Nanobody substitutions against an EthD domain-containing protein

The target is an EthD domain-containing protein from Hypocreales.

Target sequence: MSYVVTVLYPHREGATFDHKYYLDKHMPLVDRHWKPAGLQKWEIVDFDFSADGKAPQFSVAAVLTWKDEESSKAALAGPGGAEIVGDIVKFSSEQPIIIAGRLAATG

Starting nanobody, numbered sequentially along its chain: QVQLQESGGGLVQPGGSLRLSCAASGSISGFFSMGWYRQAPGKQRELVAAIILGFFEYYADSVKGRFTISRDNAKNTVYLQMNSLKPEDTAVYYCTALTFKAGDEYWGQGTQVTVSS

All structures and outcomes here are computed predictions rather than measurements, and real binding may differ.

1. Problem: What does I52E/Y58W in the binder's CDR2 do? Solution: It scores far below the starting design, which remains the running best. Ile52 originally rests against target Lys73, Leu76 and Ala77, and Tyr58 against Lys73, Ala74 and Ala77, but the variant cannot be placed reliably. A charge beside these largely nonpolar helix residues may be costly, though neither substitution is isolated.

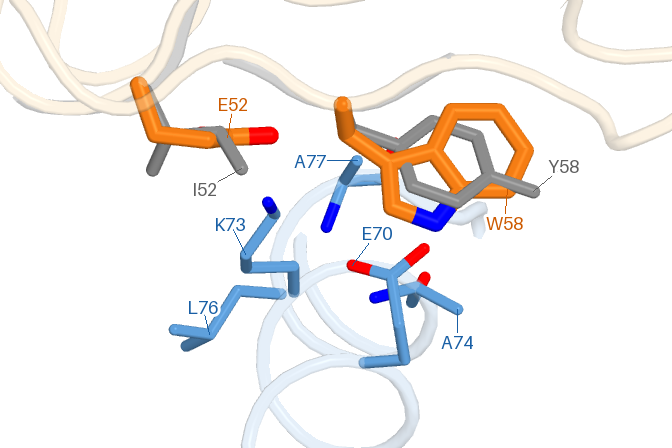
I52E/Y58W laid onto the earlier pose near target Lys73, Ala74, Leu76 and Ala77, with old side chains gray, new ones orange and target residues blue. Each close-up shows one of several predicted models, with close polar atoms joined by dashes; a bond that most other predictions lack is treated as absent in the text.

2. Problem: How does G30V in CDR1 fare? Solution: It is predicted to be damaging and is dropped. Gly30 only grazes target Gln95, yet with valine the binding arrangement becomes uncertain. The loop may need glycine's small size or backbone freedom.

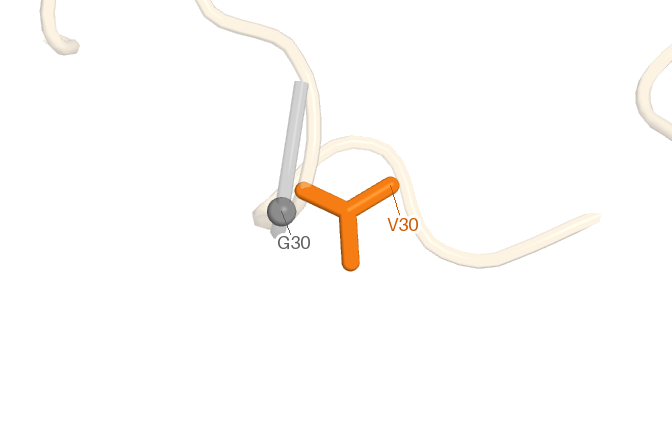
G30V, with no target residue close enough to draw.

3. Problem: What about G30L? Solution: This too scores below the running best. The light touch on target Gln95 again gives way to an uncertain placement. Leucine branches farther from the backbone than valine, so losing glycine seems the shared difficulty.

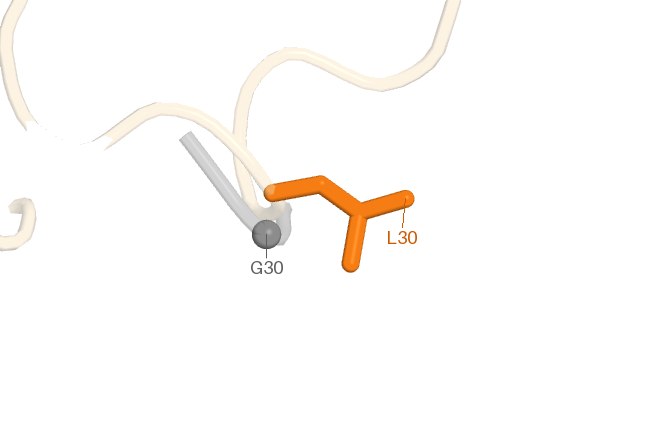
G30L, with no target residue within drawing range.

4. Problem: What follows from L98I/G103P in CDR3? Solution: The pair is predicted to be advantageous and becomes the running best. Binder Ile98 keeps leucine's contacts with target Ala82 and Val85. Pro103 gives up glycine's faint touch on target Gly86, while binder Asp104 now meets that residue and hydrogen-bonds to its backbone. Proline may stiffen the loop, but either substitution could be responsible.

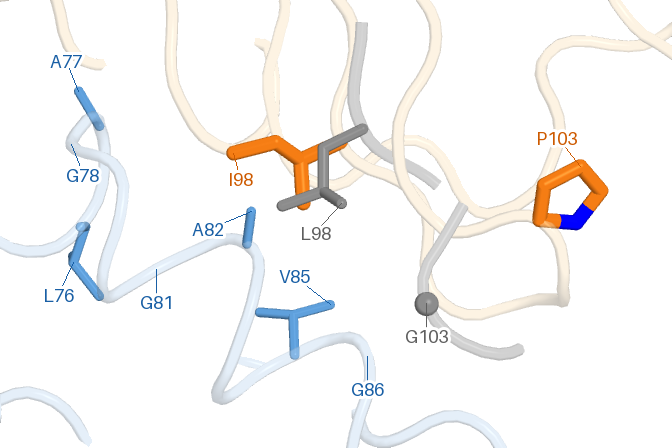
L98I/G103P near target Ala82, Val85 and Gly86.

5. Problem: Does A102S in CDR3 make a difference? Solution: It scores above the running best and is kept. Ala102 has no stable contact, whereas the slightly more polar serine brushes target Ala82 and Gly86. Binder Asp104 loses its interactions with Gly86, so the contacts do not readily explain the gain.

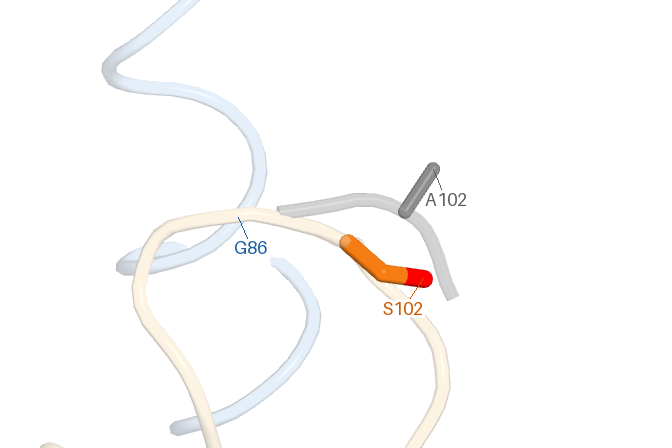
A102S near target Gly86, with the old binder laid onto the new pose.

6. Problem: What happens with Y58P/I98L, spanning CDR2 and CDR3? Solution: The variant is predicted to be strongly deleterious and is discarded. Pro58 meets target Ala77 in place of Lys73 and Ala74, and Leu98 loses target Val85. The binder shifts, its Leu47, Ile52 and Phe56 each shedding a contact while the Gly30 backbone hydrogen-bonds to target Gln95. Proline may distort CDR2, though its share of the harm is unknown.

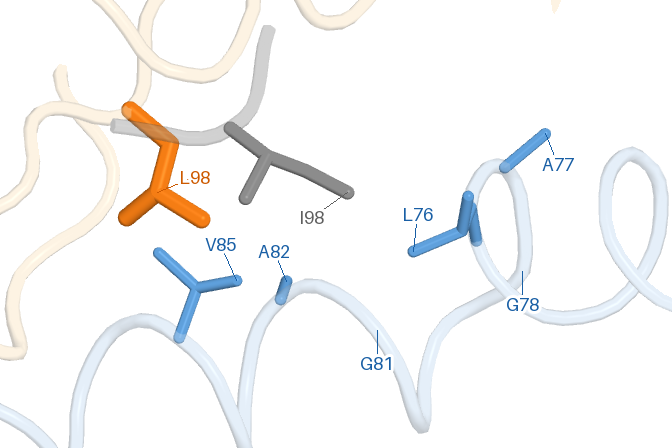
I98L near target Ala77, Ala82 and Val85.

7. Problem: How does A50Y/I98L, in the same two loops, compare? Solution: It scores far below the running best. Tyr50 presses on target Ala77, which alanine only skims, and Leu98 retains target Ala82 and Val85. The Gly30 hydrogen bond appears again, but Ile52 leaves target Lys73 and framework Lys64 loses its salt bridge to target Glu70. The bulky tyrosine may displace its neighbours, although I98L could contribute.

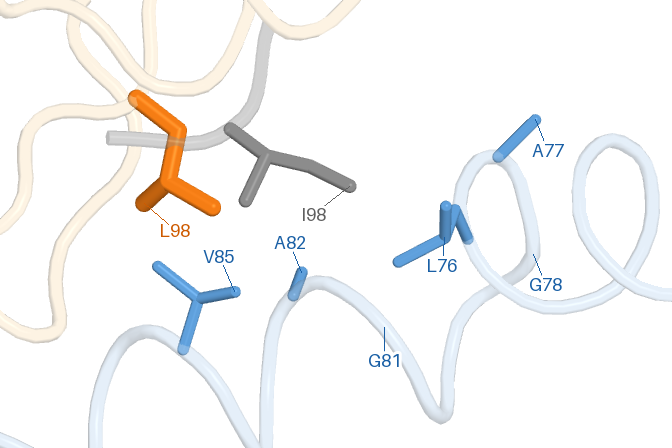
I98L with target Leu76, Ala82 and Val85.

8. Problem: What is the effect of F100H in CDR3? Solution: It is predicted to be severely damaging. Phe100 lies against target Val85, Ile88, Gln95, Pro96 and Ile98, of which histidine keeps only Val85 and Gln95. This mostly hydrophobic patch probably prefers the larger, less polar ring, and phenylalanine stays.

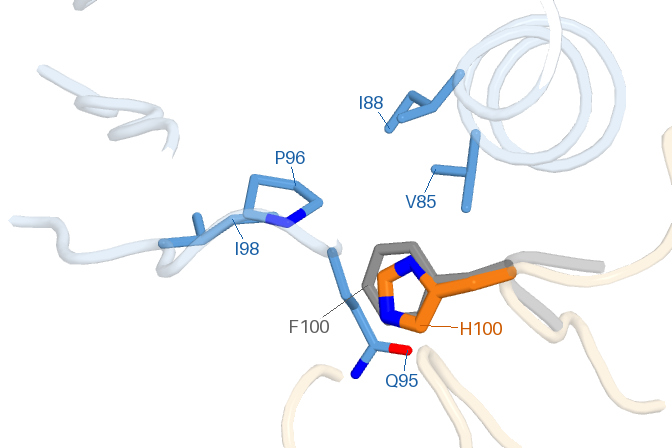
F100H among target Val85, Ile88, Gln95, Pro96 and Ile98.

9. Problem: Where does D104L in CDR3 leave the design? Solution: It is predicted to be neutral and is not adopted. Neither aspartate nor leucine holds a lasting target contact, suggesting that the charge here matters little.

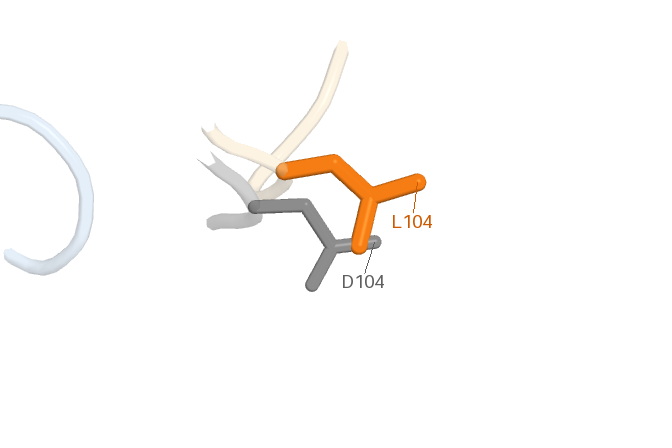
D104L, with no target residue near enough to show.

10. Problem: What does Y58L do in CDR2? Solution: The variant scores far below the running best. Leucine still touches target Lys73 and Ala74, but framework Leu47 leaves target Ala77 and the Lys64 salt bridge disappears. Tyrosine's broad ring may set the angle at which the framework meets this helix.

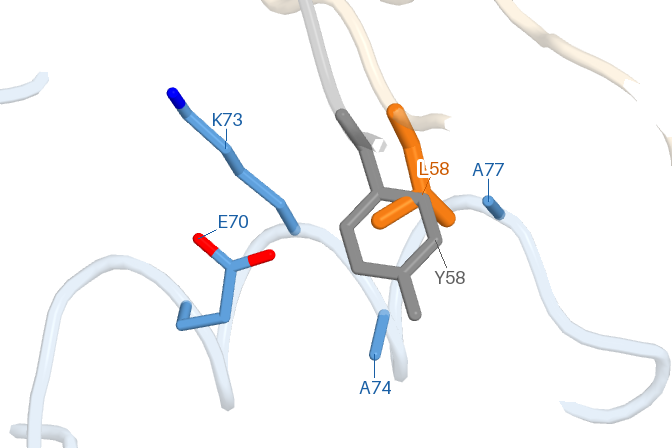
Y58L beside target Glu70, Lys73, Ala74 and Ala77.

11. Problem: How does L53I/F100Y, in CDR2 and CDR3, fare? Solution: The pair is predicted to be tolerated, leaving the running best unchanged. Both positions lose target Ile98, and binder Ile52 and Phe56 each drop a contact. Tyr100 still covers target Val85, Ile88, Gln95 and Pro96, perhaps enough to hold this patch.

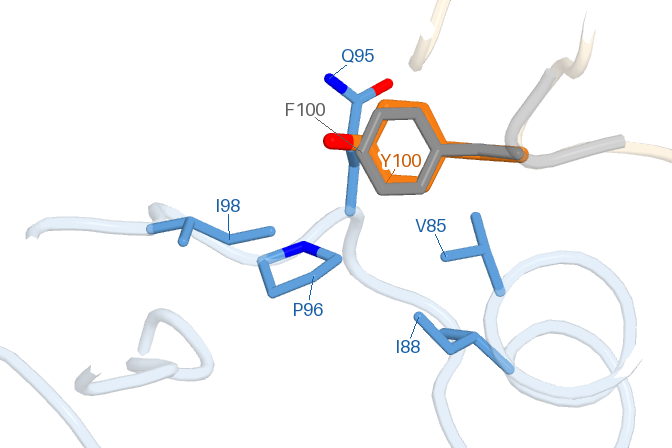
F100Y among target Val85, Ile88, Gln95, Pro96 and Ile98.

12. Problem: What comes of F32W in CDR1? Solution: It is predicted to be deleterious and is set aside. Tryptophan keeps target Leu76, Val85 and Ile98 and hydrogen-bonds to the Leu76 backbone, while CDR3 gains contacts with target Ala77 and Glu83. However, binder Phe100 loses target Ile98. The larger ring may crowd Phe100, and the added contacts evidently do not compensate.

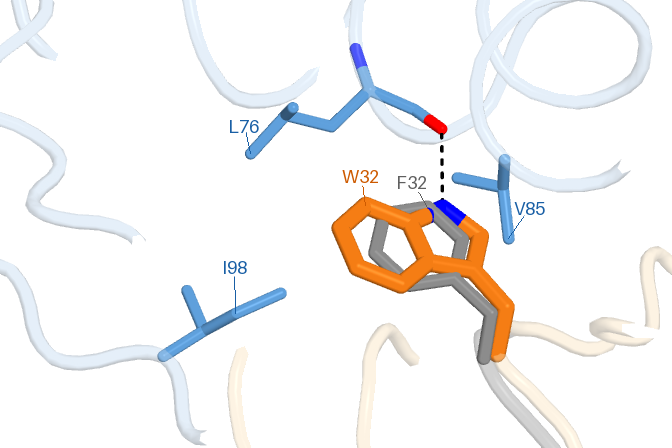
F32W against target Leu76, Val85 and Ile98.

13. Problem: What about E105I in CDR3? Solution: This substitution is predicted to be beneficial and is carried forward. Glutamate only grazes target Ala77 and Ala82, whereas isoleucine settles against Pro79 and Ala82. These nonpolar residues offer no partner for a charge, which probably favors the hydrophobic side chain.

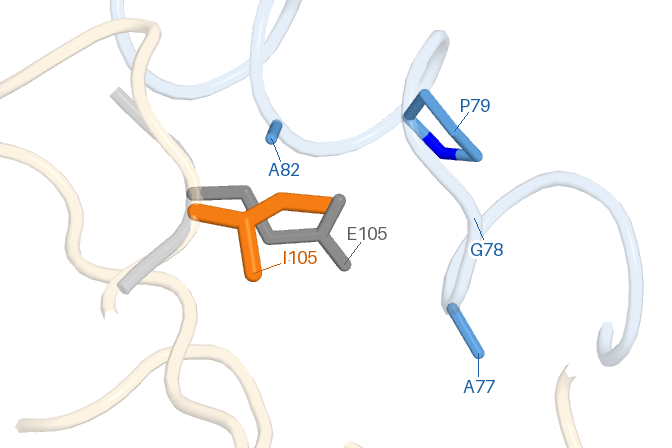
E105I near target Ala77, Pro79 and Ala82.

14. Problem: How does F56W in CDR2 compare? Solution: It scores above the running best and replaces it. Tryptophan keeps target Tyr3 and Lys73, trades Ala100 for Glu69 and Leu76, and hydrogen-bonds to Glu69. Binder Ile52 gives up Leu76. The indole's wider surface and NH donor plausibly suit this partly polar site.

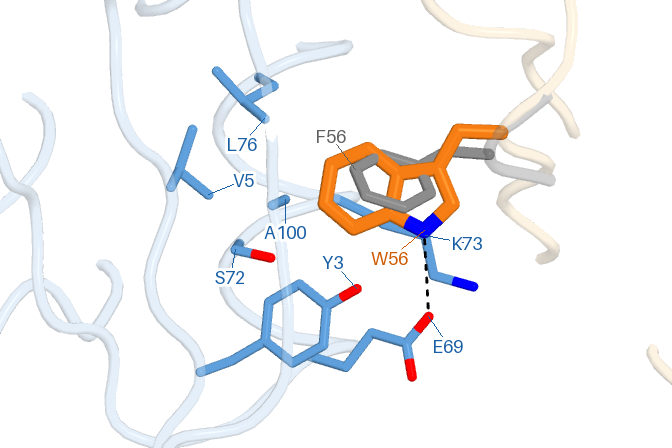
F56W near target Tyr3, Glu69, Lys73, Leu76 and Ala100.

15. Problem: What happens with F32P/I98L, in CDR1 and CDR3? Solution: The combination is predicted to be highly damaging and is dropped. Pro32 keeps target Val85 but loses Leu76 and Ile98. Binder Leu98 loses target Ala77, although Ile52 regains Leu76. Removing the aromatic ring probably leaves a gap, but the two effects cannot be separated.

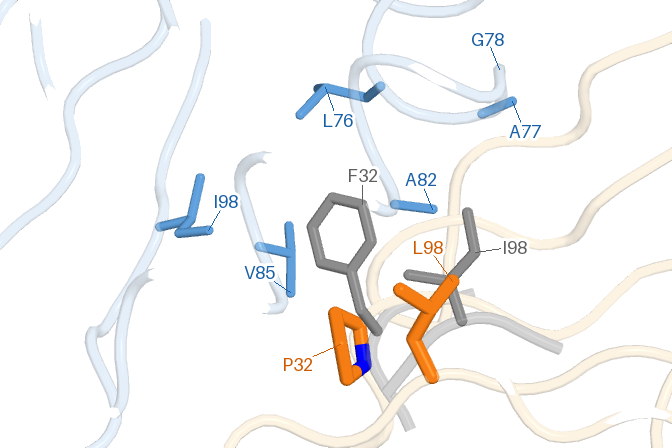
F32P/I98L near target Leu76, Ala77, Ala82, Val85 and Ile98.

16. Problem: Does D104W in CDR3 change anything? Solution: It scores far below the running best. Aspartate now just brushes target Ala82, while tryptophan lies against Gly86. Binder Ile98 exchanges target Ala77 for Val85, and Ile105 loses target Pro79. Since leucine is tolerated here in an earlier design, tryptophan's bulk may be what disturbs the loop.

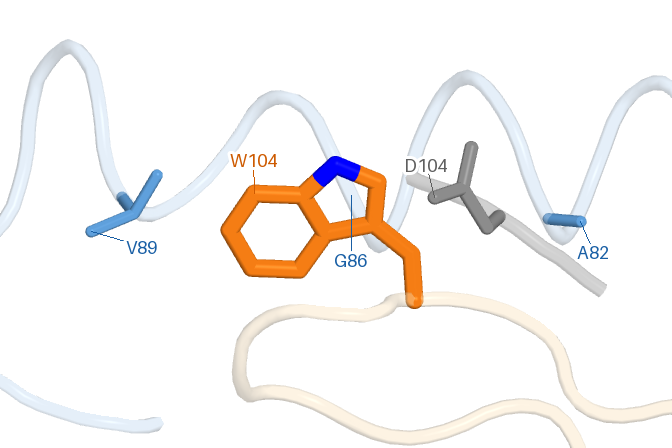
D104W near target Ala82, Gly86 and Val89, with the old binder laid onto the new pose.

17. Problem: What does L53I do alone? Solution: It scores about level with the running best, and leucine stays. Both isomers touch target Ile98, so their branching seems unimportant here.

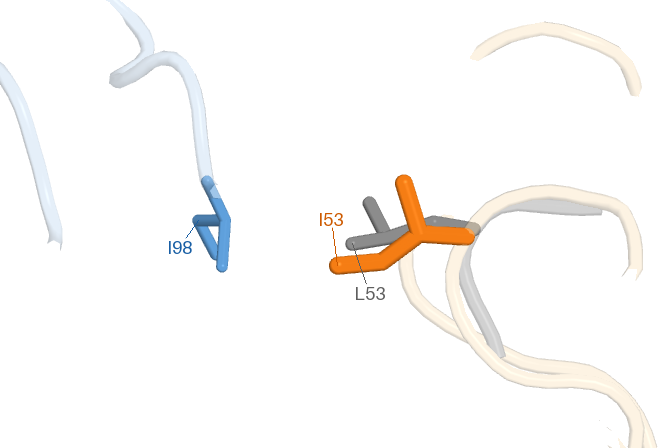
L53I beside target Ile98.

18. Problem: How does F32L in CDR1 fare? Solution: It is predicted to be deleterious and is not kept. Leucine reaches target Val85 but loses Leu76 and Ile98. With tryptophan also scoring lower, phenylalanine appears to be the best-fitting size among those tried.

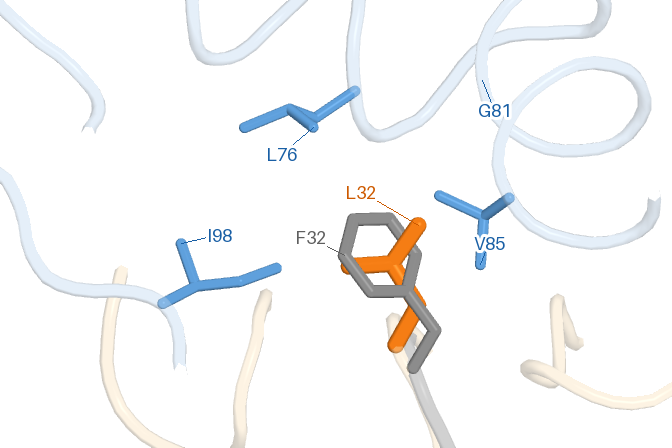
F32L near target Leu76, Val85 and Ile98.

The overall best design carries F56W/L98I/A102S/G103P/E105I and scores far above the start, with a confidently predicted interface.

Final sequence: QVQLQESGGGLVQPGGSLRLSCAASGSISGFFSMGWYRQAPGKQRELVAAIILGFWEYYADSVKGRFTISRDNAKNTVYLQMNSLKPEDTAVYYCTAITFKSPDIYWGQGTQVTVSS

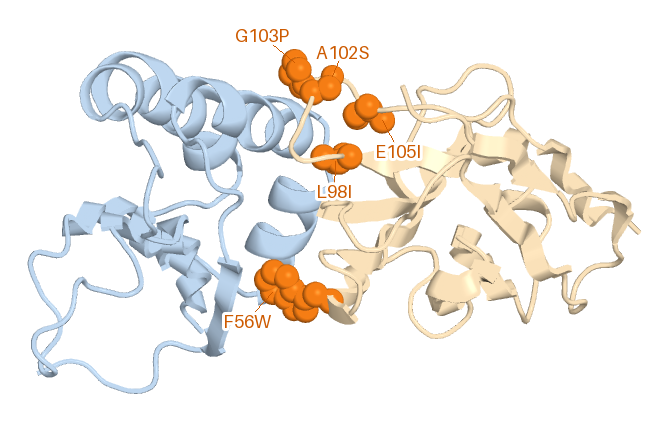
The final complex, with the target pale blue, the binder pale orange and side chains that differ from the start as orange spheres.

The predictions favor a largely hydrophobic binder surface built around aromatic rings. Phe32 spans target Leu76, Val85 and Ile98. Trp56 combines packing with a hydrogen bond to target Glu69, and Tyr58 covers target Lys73 and Ala74. Phe100, or possibly tyrosine, fills the target patch of Val85, Ile88, Gln95 and Pro96.

Around these, they favor aliphatic side chains at binder positions 47, 52, 53, 98 and 105, together with Ser102 and Pro103, although the benefit of Pro103 is not separated from that of binder Ile98. Polar support comes from binder Lys64 pairing with target Glu70, and from the Glu57 backbone bonding to target Lys73. The predictions argue against valine or leucine at binder position 30, resizing Phe32, leucine at 58, histidine at 100 and tryptophan at 104. Tyr50, Glu52, Trp58 and proline at 32 or 58 also look unfavorable, though only on the evidence of paired substitutions.